The target is a peptidase inhibitor family I36 protein from Actinomycetota.

Target sequence: MTSPRTRRRAPLTVALATLLATGATAVGAPAANAATDSWSCWLGASSACSYDRHTLRSARGSNPDNRKVGAGASTSTSQNQLYGDWSWGFGYACKFLYADRVLYPLIKNGGSTTATFYGSSTYGSGAASC

Starting minibinder: KRYKLKRLNPDPSDTDTDTEIDSDGDPIVPTPDGTTQTIKAFNPDGSEAKSVKFTAKDGTKYQLTIL

Here is the predicted structure of the unmutated complex.
Amino acid sequence: MTSPRTRRRAPLTVALATLLATGATAVGAPAANAATDSWSCWLGASSACSYDRHTLRSARGSNPDNRKVGAGASTSTSQNQLYGDWSWGFGYACKFLYADRVLYPLIKNGGSTTATFYGSSTYGSGAASC
Amino acid sequence: KRYKLKRLNPDPSDTDTDTEIDSDGDPIVPTPDGTTQTIKAFNPDGSEAKSVKFTAKDGTKYQLTIL
């Protein structure tokens, strides 16, 4: 992960260094090294949705009414190919991913009431964001 | 497998279209910036849901339905 001569002080501190540089330039600061996606789905109880596949750094789920939400990833669009476990939370869940493989981010309604759940993923190079 | 994509804006120009599929069989949803995105939904048992309402990253609302 870290280069041998971490000129940028770099990998997990890369997020810090990147943030400092981005803040310092202030001029239409470019997106940080990591890219993000955002989406939402209208989900019934225990239902899930997936979004674009990437080499994911994180997958996040949220619900503004503190409903139980899952964040996950899969190797295909099928839930049966889940990569690792779901991360669960009330109102917010985040799963860190540092896989060398392309994954689909997932969000899941862990509650009993149909509602809108919001997903976000971070991918590419750079620090994961939760 | 075939999908119908319906834009749900209150725009009188709402249209239904068949959605293209990528090489993995996933539905492709276009965005205004020319990028594409995929979406799928799943029932509690893990099978693909017949229909899903979602909001894409550009804020446009859609309903995707398996035909």

All structures and outcomes here are computed predictions, and none has been measured experimentally.

## Round 1: F42→A

Binder F42, on strand 3, pairs its backbone with target A48 and rests against A48, T77, S78 and Q79. Under F42→A, the interface is predicted to become much weaker, so the starting sequence remains the working design. Alanine keeps the backbone hydrogen bond but packs only against target Q79. The ring's broad coverage probably matters, and new contacts from binder K40 and A41 do not compensate.

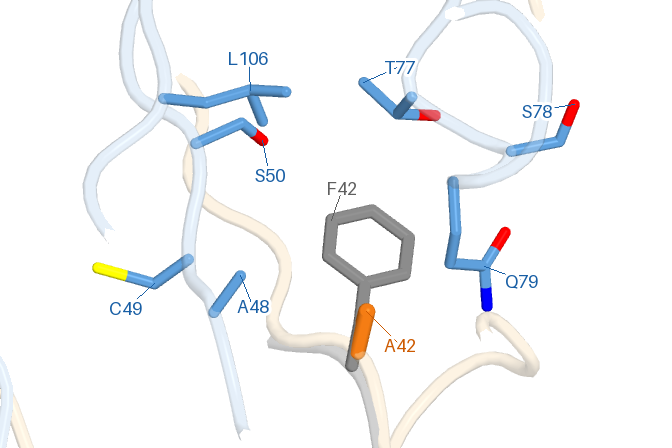
F42→A, with the old side chain gray, the new one orange, and target A48, C49, S50, T77, S78, Q79 and L106 blue. Throughout, dashed lines are the polar contacts of just the one model drawn; the discussion ignores those that don't recur across predictions.

## Round 2: F54→R, T55→K, A56→K

On binder strand 4, F54 lies against target C41, T55 hydrogen-bonds to target S40 through backbone and side chain, and A56 grazes target S38 and Y51. Predicted engagement of the target wanes sharply, and the mutations are dropped. No reliable bound arrangement emerges. Three adjacent positive charges may suit this partly nonpolar surface poorly, though their effects cannot be separated.

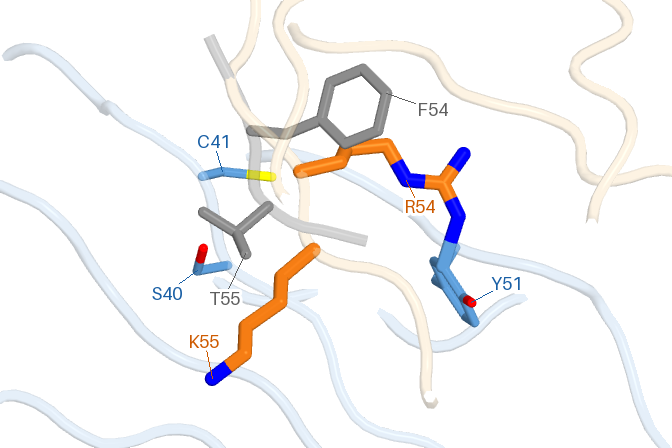
T55→K and F54→R with target S40, C41 and Y51.

## Round 3: G46→V, K53→R, A56→Q

Binder K53 pairs its backbone with target W42 and leans on it, while G46 skims target Q79 and A56 skims target S38 and Y51. For predicted binding, the combination is very harmful and is not kept. The variant cannot be placed with confidence, so contacts offer no explanation. Valine might strain a loop that relies on glycine's flexibility.

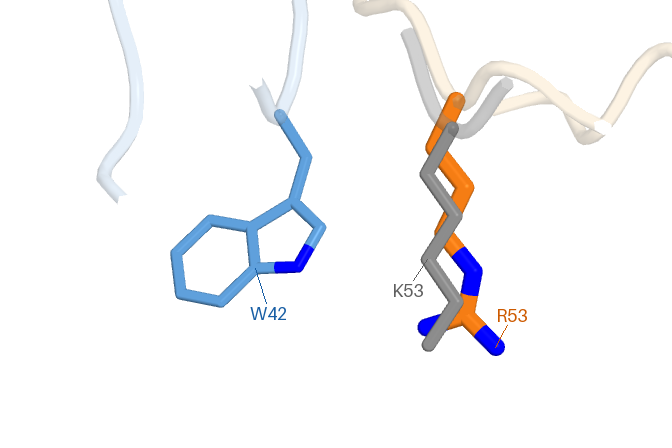
K53→R overlaid on the working design's pose, beside target W42.

## Round 4: K40→Y

Binder K40, on strand 3, pairs its backbone with target S50, and both touches and hydrogen-bonds to target T77. Predicted affinity for K40→Y is flagged down, so lysine stays. Tyrosine retains the pairing and contacts target T77 and Y104, but makes no hydrogen bond to T77. Binder D26 also leaves T77, while gaining a salt bridge to target R53. Depriving the threonine of both polar partners plausibly outweighs the gains.

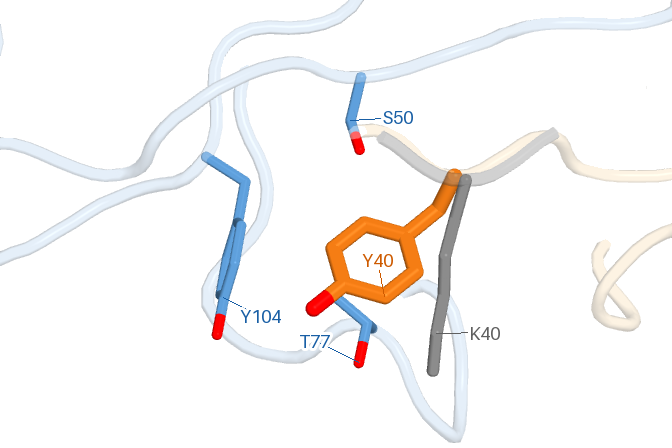
K40→Y with target S50, T77 and Y104.

## Round 5: N43→S, K57→E

In the binder's loops, N43 brushes target S46, S47 and Q79, while K57 forms a salt bridge with target D37 and a backbone hydrogen bond to target Y51. Under this pair, the modelled interface becomes much weaker, and neither is retained. E57 adds backbone pairing with target S38 but brings negative charge beside D37. Exchanging attraction for repulsion is the likely cost, since S43 remains peripheral.

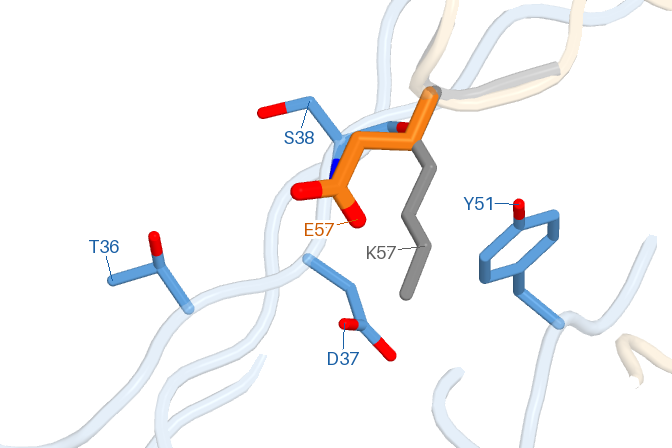
K57→E with target T36, D37, S38 and Y51.

## Round 6: F42→Q, T55→V

Binder F42 covers target A48 and T77 through Q79, and binder T55 hydrogen-bonds to target S40. Computed engagement falls steeply, leaving the working design unchanged. There is no dependable pose to inspect. Glutamine replaces a flat nonpolar ring with a flexible amide, and valine lacks threonine's hydroxyl, so either could contribute.

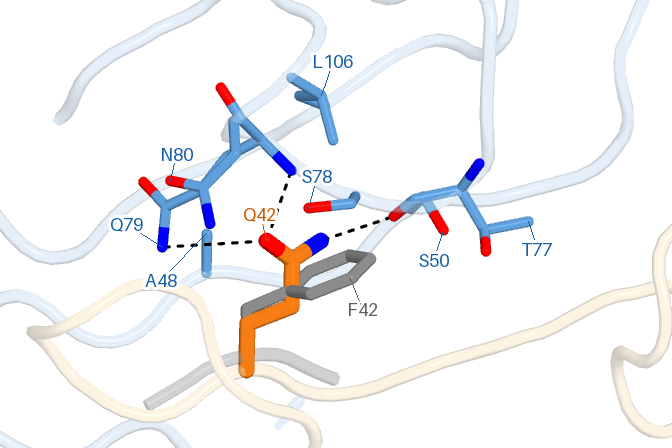
F42→Q with target A48, S50, T77, S78, Q79, N80 and L106.

## Round 7: N43→S

Binder N43, which only brushes target S46, S47 and Q79, now changes alone. For predicted binding, N43→S is essentially inconsequential and is not carried forward. Serine still skims target S46 and S47, and binder I39 picks up target C41. This points to K57→E as the main liability in round 5.

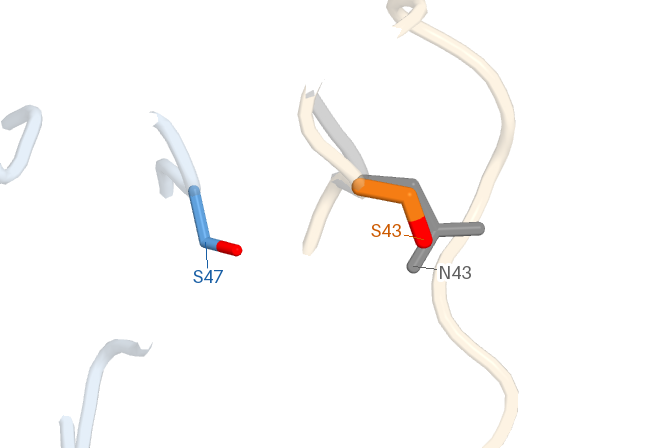
N43→S beside target S47.

## Round 8: D26→Y, P44→W, G46→L

Among these binder loop residues, D26 hydrogen-bonds to target T77 and Y104, P44 sits against target S46, and G46 grazes target Q79. The predicted affinity flag is far down, and all three mutations are discarded. The complex is too uncertain to read. Three bulky side chains may crowd the interface or distort the loops.

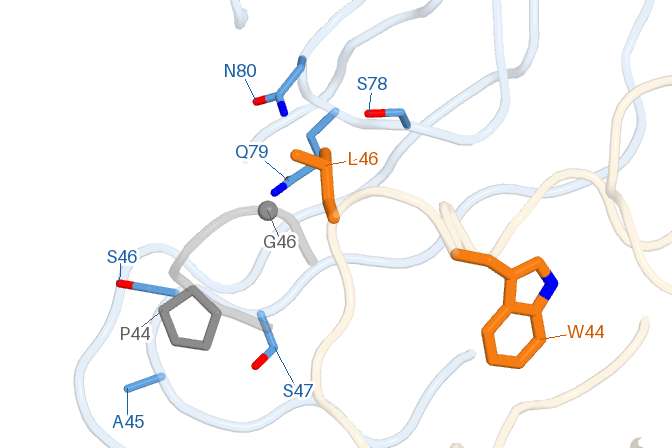
G46→L and P44→W overlaid on the working design's pose, with target A45, S46, S47, S78, Q79 and N80.

## Round 9: P44→V

Binder P44 contacts target S46 from the loop after strand 3. Under P44→V, the interface is expected to become much weaker, so proline stays. This single mutation leaves no trustworthy bound model. Because valine is similarly small and nonpolar, proline's contribution is probably its ring, which restricts the backbone and may set the turn.

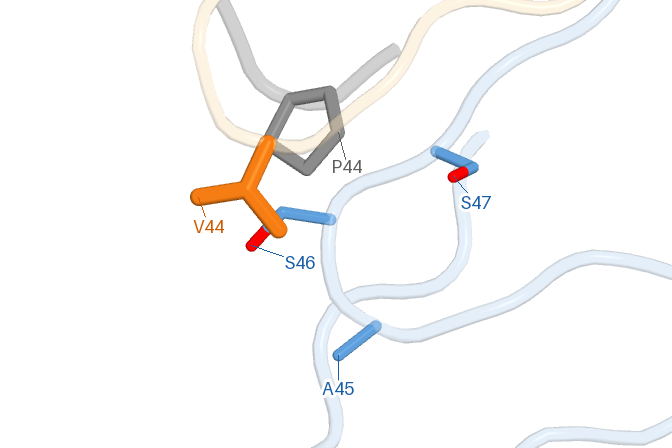
P44→V with target A45, S46 and S47.

## Round 10: T36→N, F42→Q, F54→Q

Binder T36 lightly touches target D52, F42 covers target A48 and T77 through Q79, and F54 meets target C41. Modelled engagement wanes greatly, and the variant is set aside. It has no well-defined placement. Making both aromatic contacts polar seems a likelier cause than the peripheral change at binder position 36.

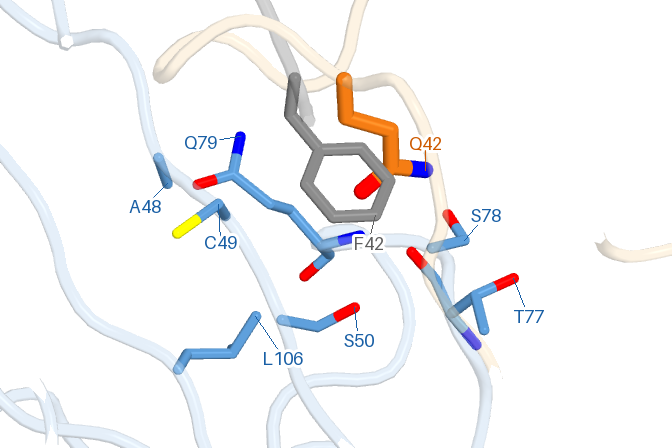
F42→Q overlaid on the working design's pose, with target A48, C49, S50, T77, S78, Q79 and L106.

## Round 11: Q37→N, P44→D, F54→Y

Binder Q37 touches and hydrogen-bonds to target Y51, while P44 meets target S46 and F54 meets target C41. For predicted binding, the set is harmful and is not adopted. The replacements preserve those contacts, and N37 adds target D52, but binder V52 loses target C41. Thinner packing there or a looser loop could explain the decline. Evidently a bound model can survive without the proline.

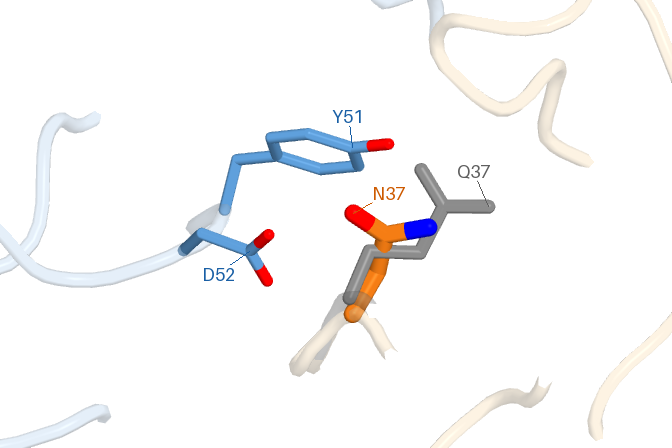
Q37→N with target Y51 and D52.

## Round 12: I39→H, F42→V, F54→V

Binder I39 rests on target Y51, F42 on target A48 and T77 through Q79, and F54 on target C41. Computed affinity is flagged sharply down, and the working design stands. No convincing pose is found. Valine suits strands but lacks phenylalanine's reach, and histidine is more polar than isoleucine, so nonpolar packing may suffer at all three sites.

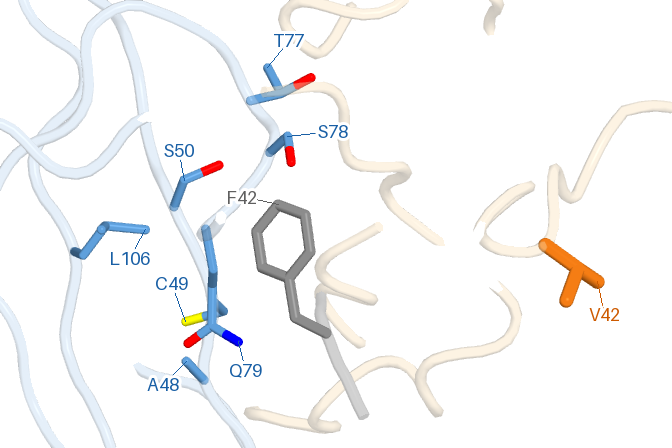
F42→V overlaid on the working design's pose, with target A48, C49, S50, T77, S78, Q79 and L106.

## Round 13: I39→T, K57→E

Binder I39 lies against target Y51, and binder K57 pairs its charge with target D37. Under these mutations, the predicted interface becomes weaker, and both are dropped. T39 makes only glancing contacts, and E57 again puts like charges together. Binder D26 and Q37 lose hydrogen bonds to target T77 and Y51, respectively. Repulsion and reduced packing may both contribute, though the contacts do not explain why the decline is milder than in round 5.

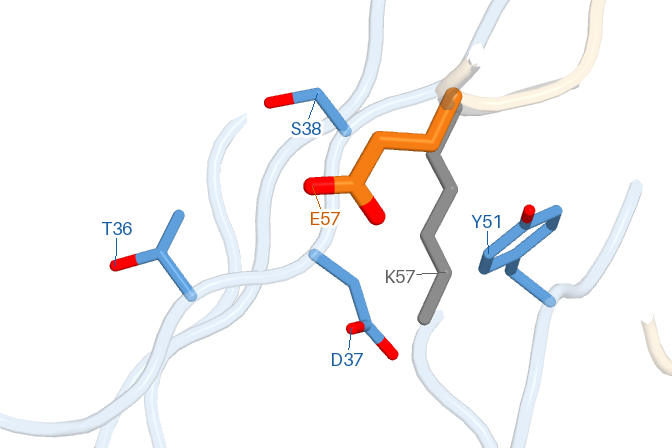
K57→E with target T36, D37, S38 and Y51.

## Round 14: D26→N, P30→V

Binder D26 touches target T77 and hydrogen-bonds to it and Y104. Binder P30, on strand 2, has no lasting target contact. Predicted engagement intensifies, and this variant becomes the working design. N26 keeps both hydrogen bonds without the charge, while V30 stays off the interface. Binder I39 gains target C41, and F42 loses its packing against target A48. The neutral amide or a more regular strand 2 might help, but neither is tested alone.

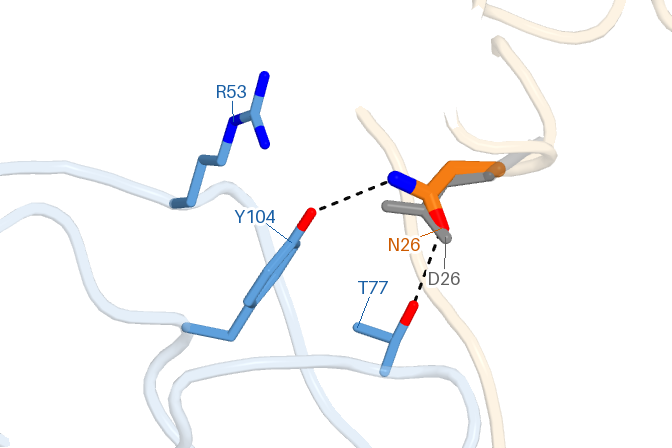
D26→N with target R53, T77 and Y104.

## Round 15: N26→L, F42→Y, F54→R

Binder N26 hydrogen-bonds to target T77 and Y104, F42 now lies against target T77 and N80, and F54 contacts target C41. For modelled binding, the trio is very harmful and is rejected. Its placement is unresolved. Leucine's side chain cannot hydrogen-bond, tyrosine adds a hydroxyl to accommodate, and arginine puts charge at a nonpolar contact, any of which could be responsible.

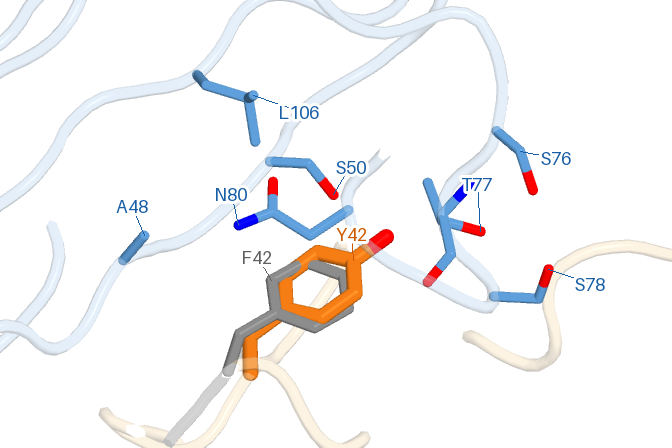
F42→Y overlaid on the working design's pose, with target A48, S50, S76, T77, S78, N80 and L106.

## Round 16: E20→D

Binder E20 sits in a loop with no persistent target contact. The predicted affinity flag for E20→D is up, and the mutation joins the working design. Aspartate also stays clear of the target, although binder F42 regains packing against target A48. The shorter side chain may adjust the binder's own loop, but no direct contact explains the gain.

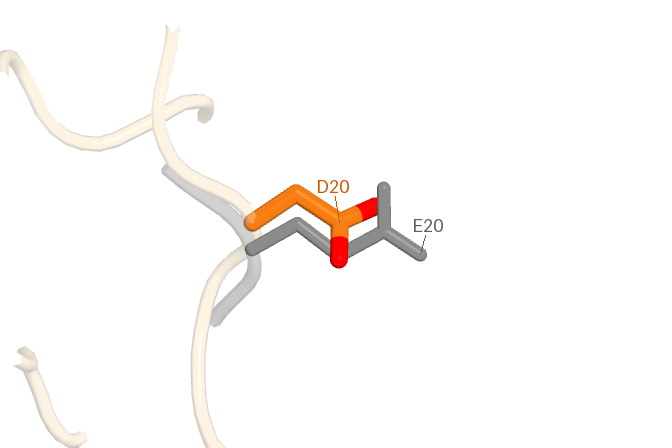
E20→D, with no target residue near enough to draw.

## Round 17: Q37→I, F42→I, N43→F

Binder Q37 hydrogen-bonds to target Y51, F42 nestles against target A48, T77, N80 and L106, and N43 skims target S46 and S47. Under this set, the computed interface becomes much weaker, so none is kept. I37 touches target Y51 and D52 without the hydrogen bond, I42 shifts its packing to target S78 and Q79, and the F43 backbone bonds to Q79. Binder I39 and V52 lose target Y51 and C41, respectively. Removing the ring at 42 is a plausible cause, given round 1.

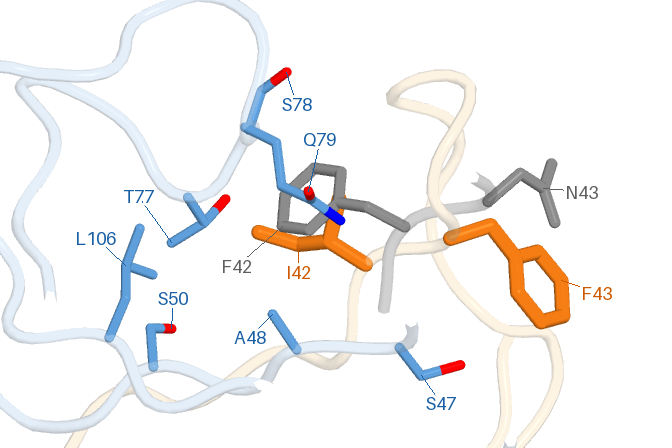
F42→I and N43→F with target S47, A48, S50, T77, S78, Q79 and L106.

## Round 18: T31→L, T36→R, I66→K

Binder T31 on strand 2 and I66 on strand 5 make no sustained target contact, while T36 on strand 3 grazes target D52. Predicted engagement strengthens, and all three mutations enter the working design. The new residues add no direct contacts, suggesting an indirect effect that cannot be assigned to any one.

Elsewhere, binder T38 gains packing against target D52 but loses backbone pairing with it, I39 reaches target W39, and K40 adds a backbone hydrogen bond to target S50. Binder Q37 loses its hydrogen bond to target Y51, and K57 its salt bridge to target D37, so neither interaction appears essential.

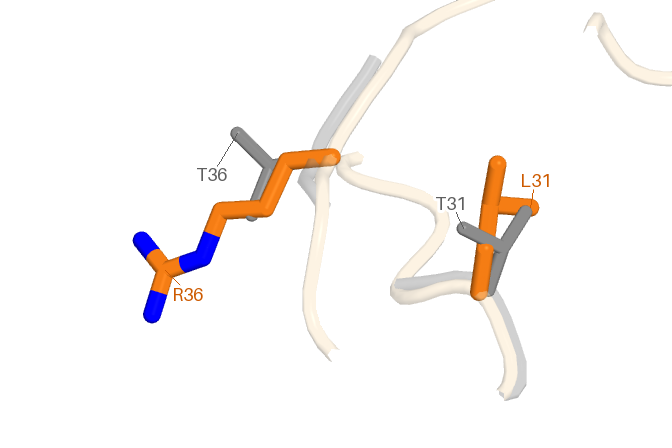
T36→R and T31→L, with no target residue near enough to draw.

## Round 19: A41→S, F42→L

Binder A41 brushes target A48 and C49, while F42 pairs its backbone with target A48 and leans on T77. For predicted binding, the pair is very harmful, and the working design is retained. S41 hydrogen-bonds to the backbone of target A48. L42 keeps its pairing and meets target A48 and N80, but leaves T77, while binder I39 loses target W39. Binder Q37 and T38 recover their earlier hydrogen bonds without rescuing the variant. Leucine probably substitutes poorly for a flat ring, although serine may share the blame.

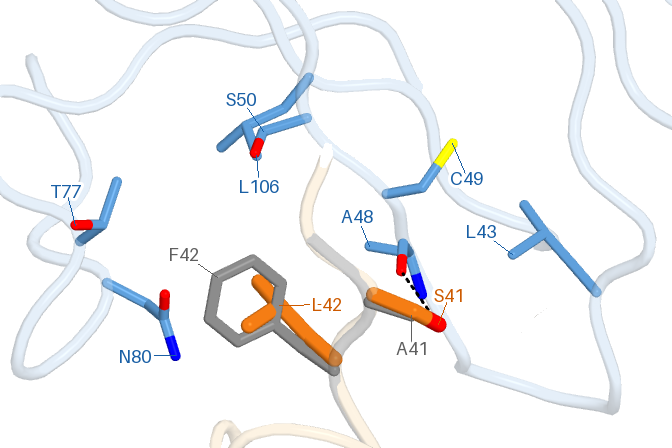
F42→L and A41→S with target L43, A48, C49, S50, T77, N80 and L106.

## The resulting design

The best design is the round 18 variant, carrying E20→D, D26→N, P30→V, T31→L, T36→R and I66→K. It is predicted to be far better than the start, and its interface is modelled with confidence.

Final sequence: KRYKLKRLNPDPSDTDTDTDIDSDGNPIVVLPDGTRQTIKAFNPDGSEAKSVKFTAKDGTKYQLTKL

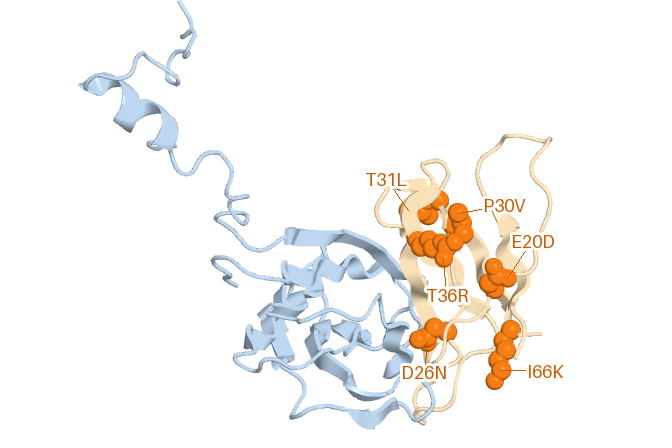
The whole final complex, with the target pale blue, the binder pale orange, and side chains that differ from the start as orange spheres.

## What the predictions favor

The predictions favor a binder that pairs two strands with the target's strands. Binder K40 and F42 bond backbone to backbone with target S50 and A48, and binder K53 and T55 do so with target W42 and S40. Pairing alone appears insufficient: phenylalanine is preferred at binder position 42, where every replacement fares far worse, although only alanine is tested alone. Nonpolar binder I39, V52 and F54 gather around target C41, with I39 also reaching target W39 and Y51.

Around this core, the models favor proline at binder position 44, lysine over tyrosine at 40, and a small hydrogen-bonding side chain at 26 facing target T77 and Y104. Binder D24 supplies a salt bridge to target R53, though it is never varied. Position 43 tolerates serine.

The predictions argue against negative charge at binder position 57 near target D37 and, less certainly because the mutations come in groups, against smaller or more polar residues at 39 and 54 or bulk at 46. Five of the six retained mutations have little or no target contact, which favors preserving the central contacts while varying the scaffold around them.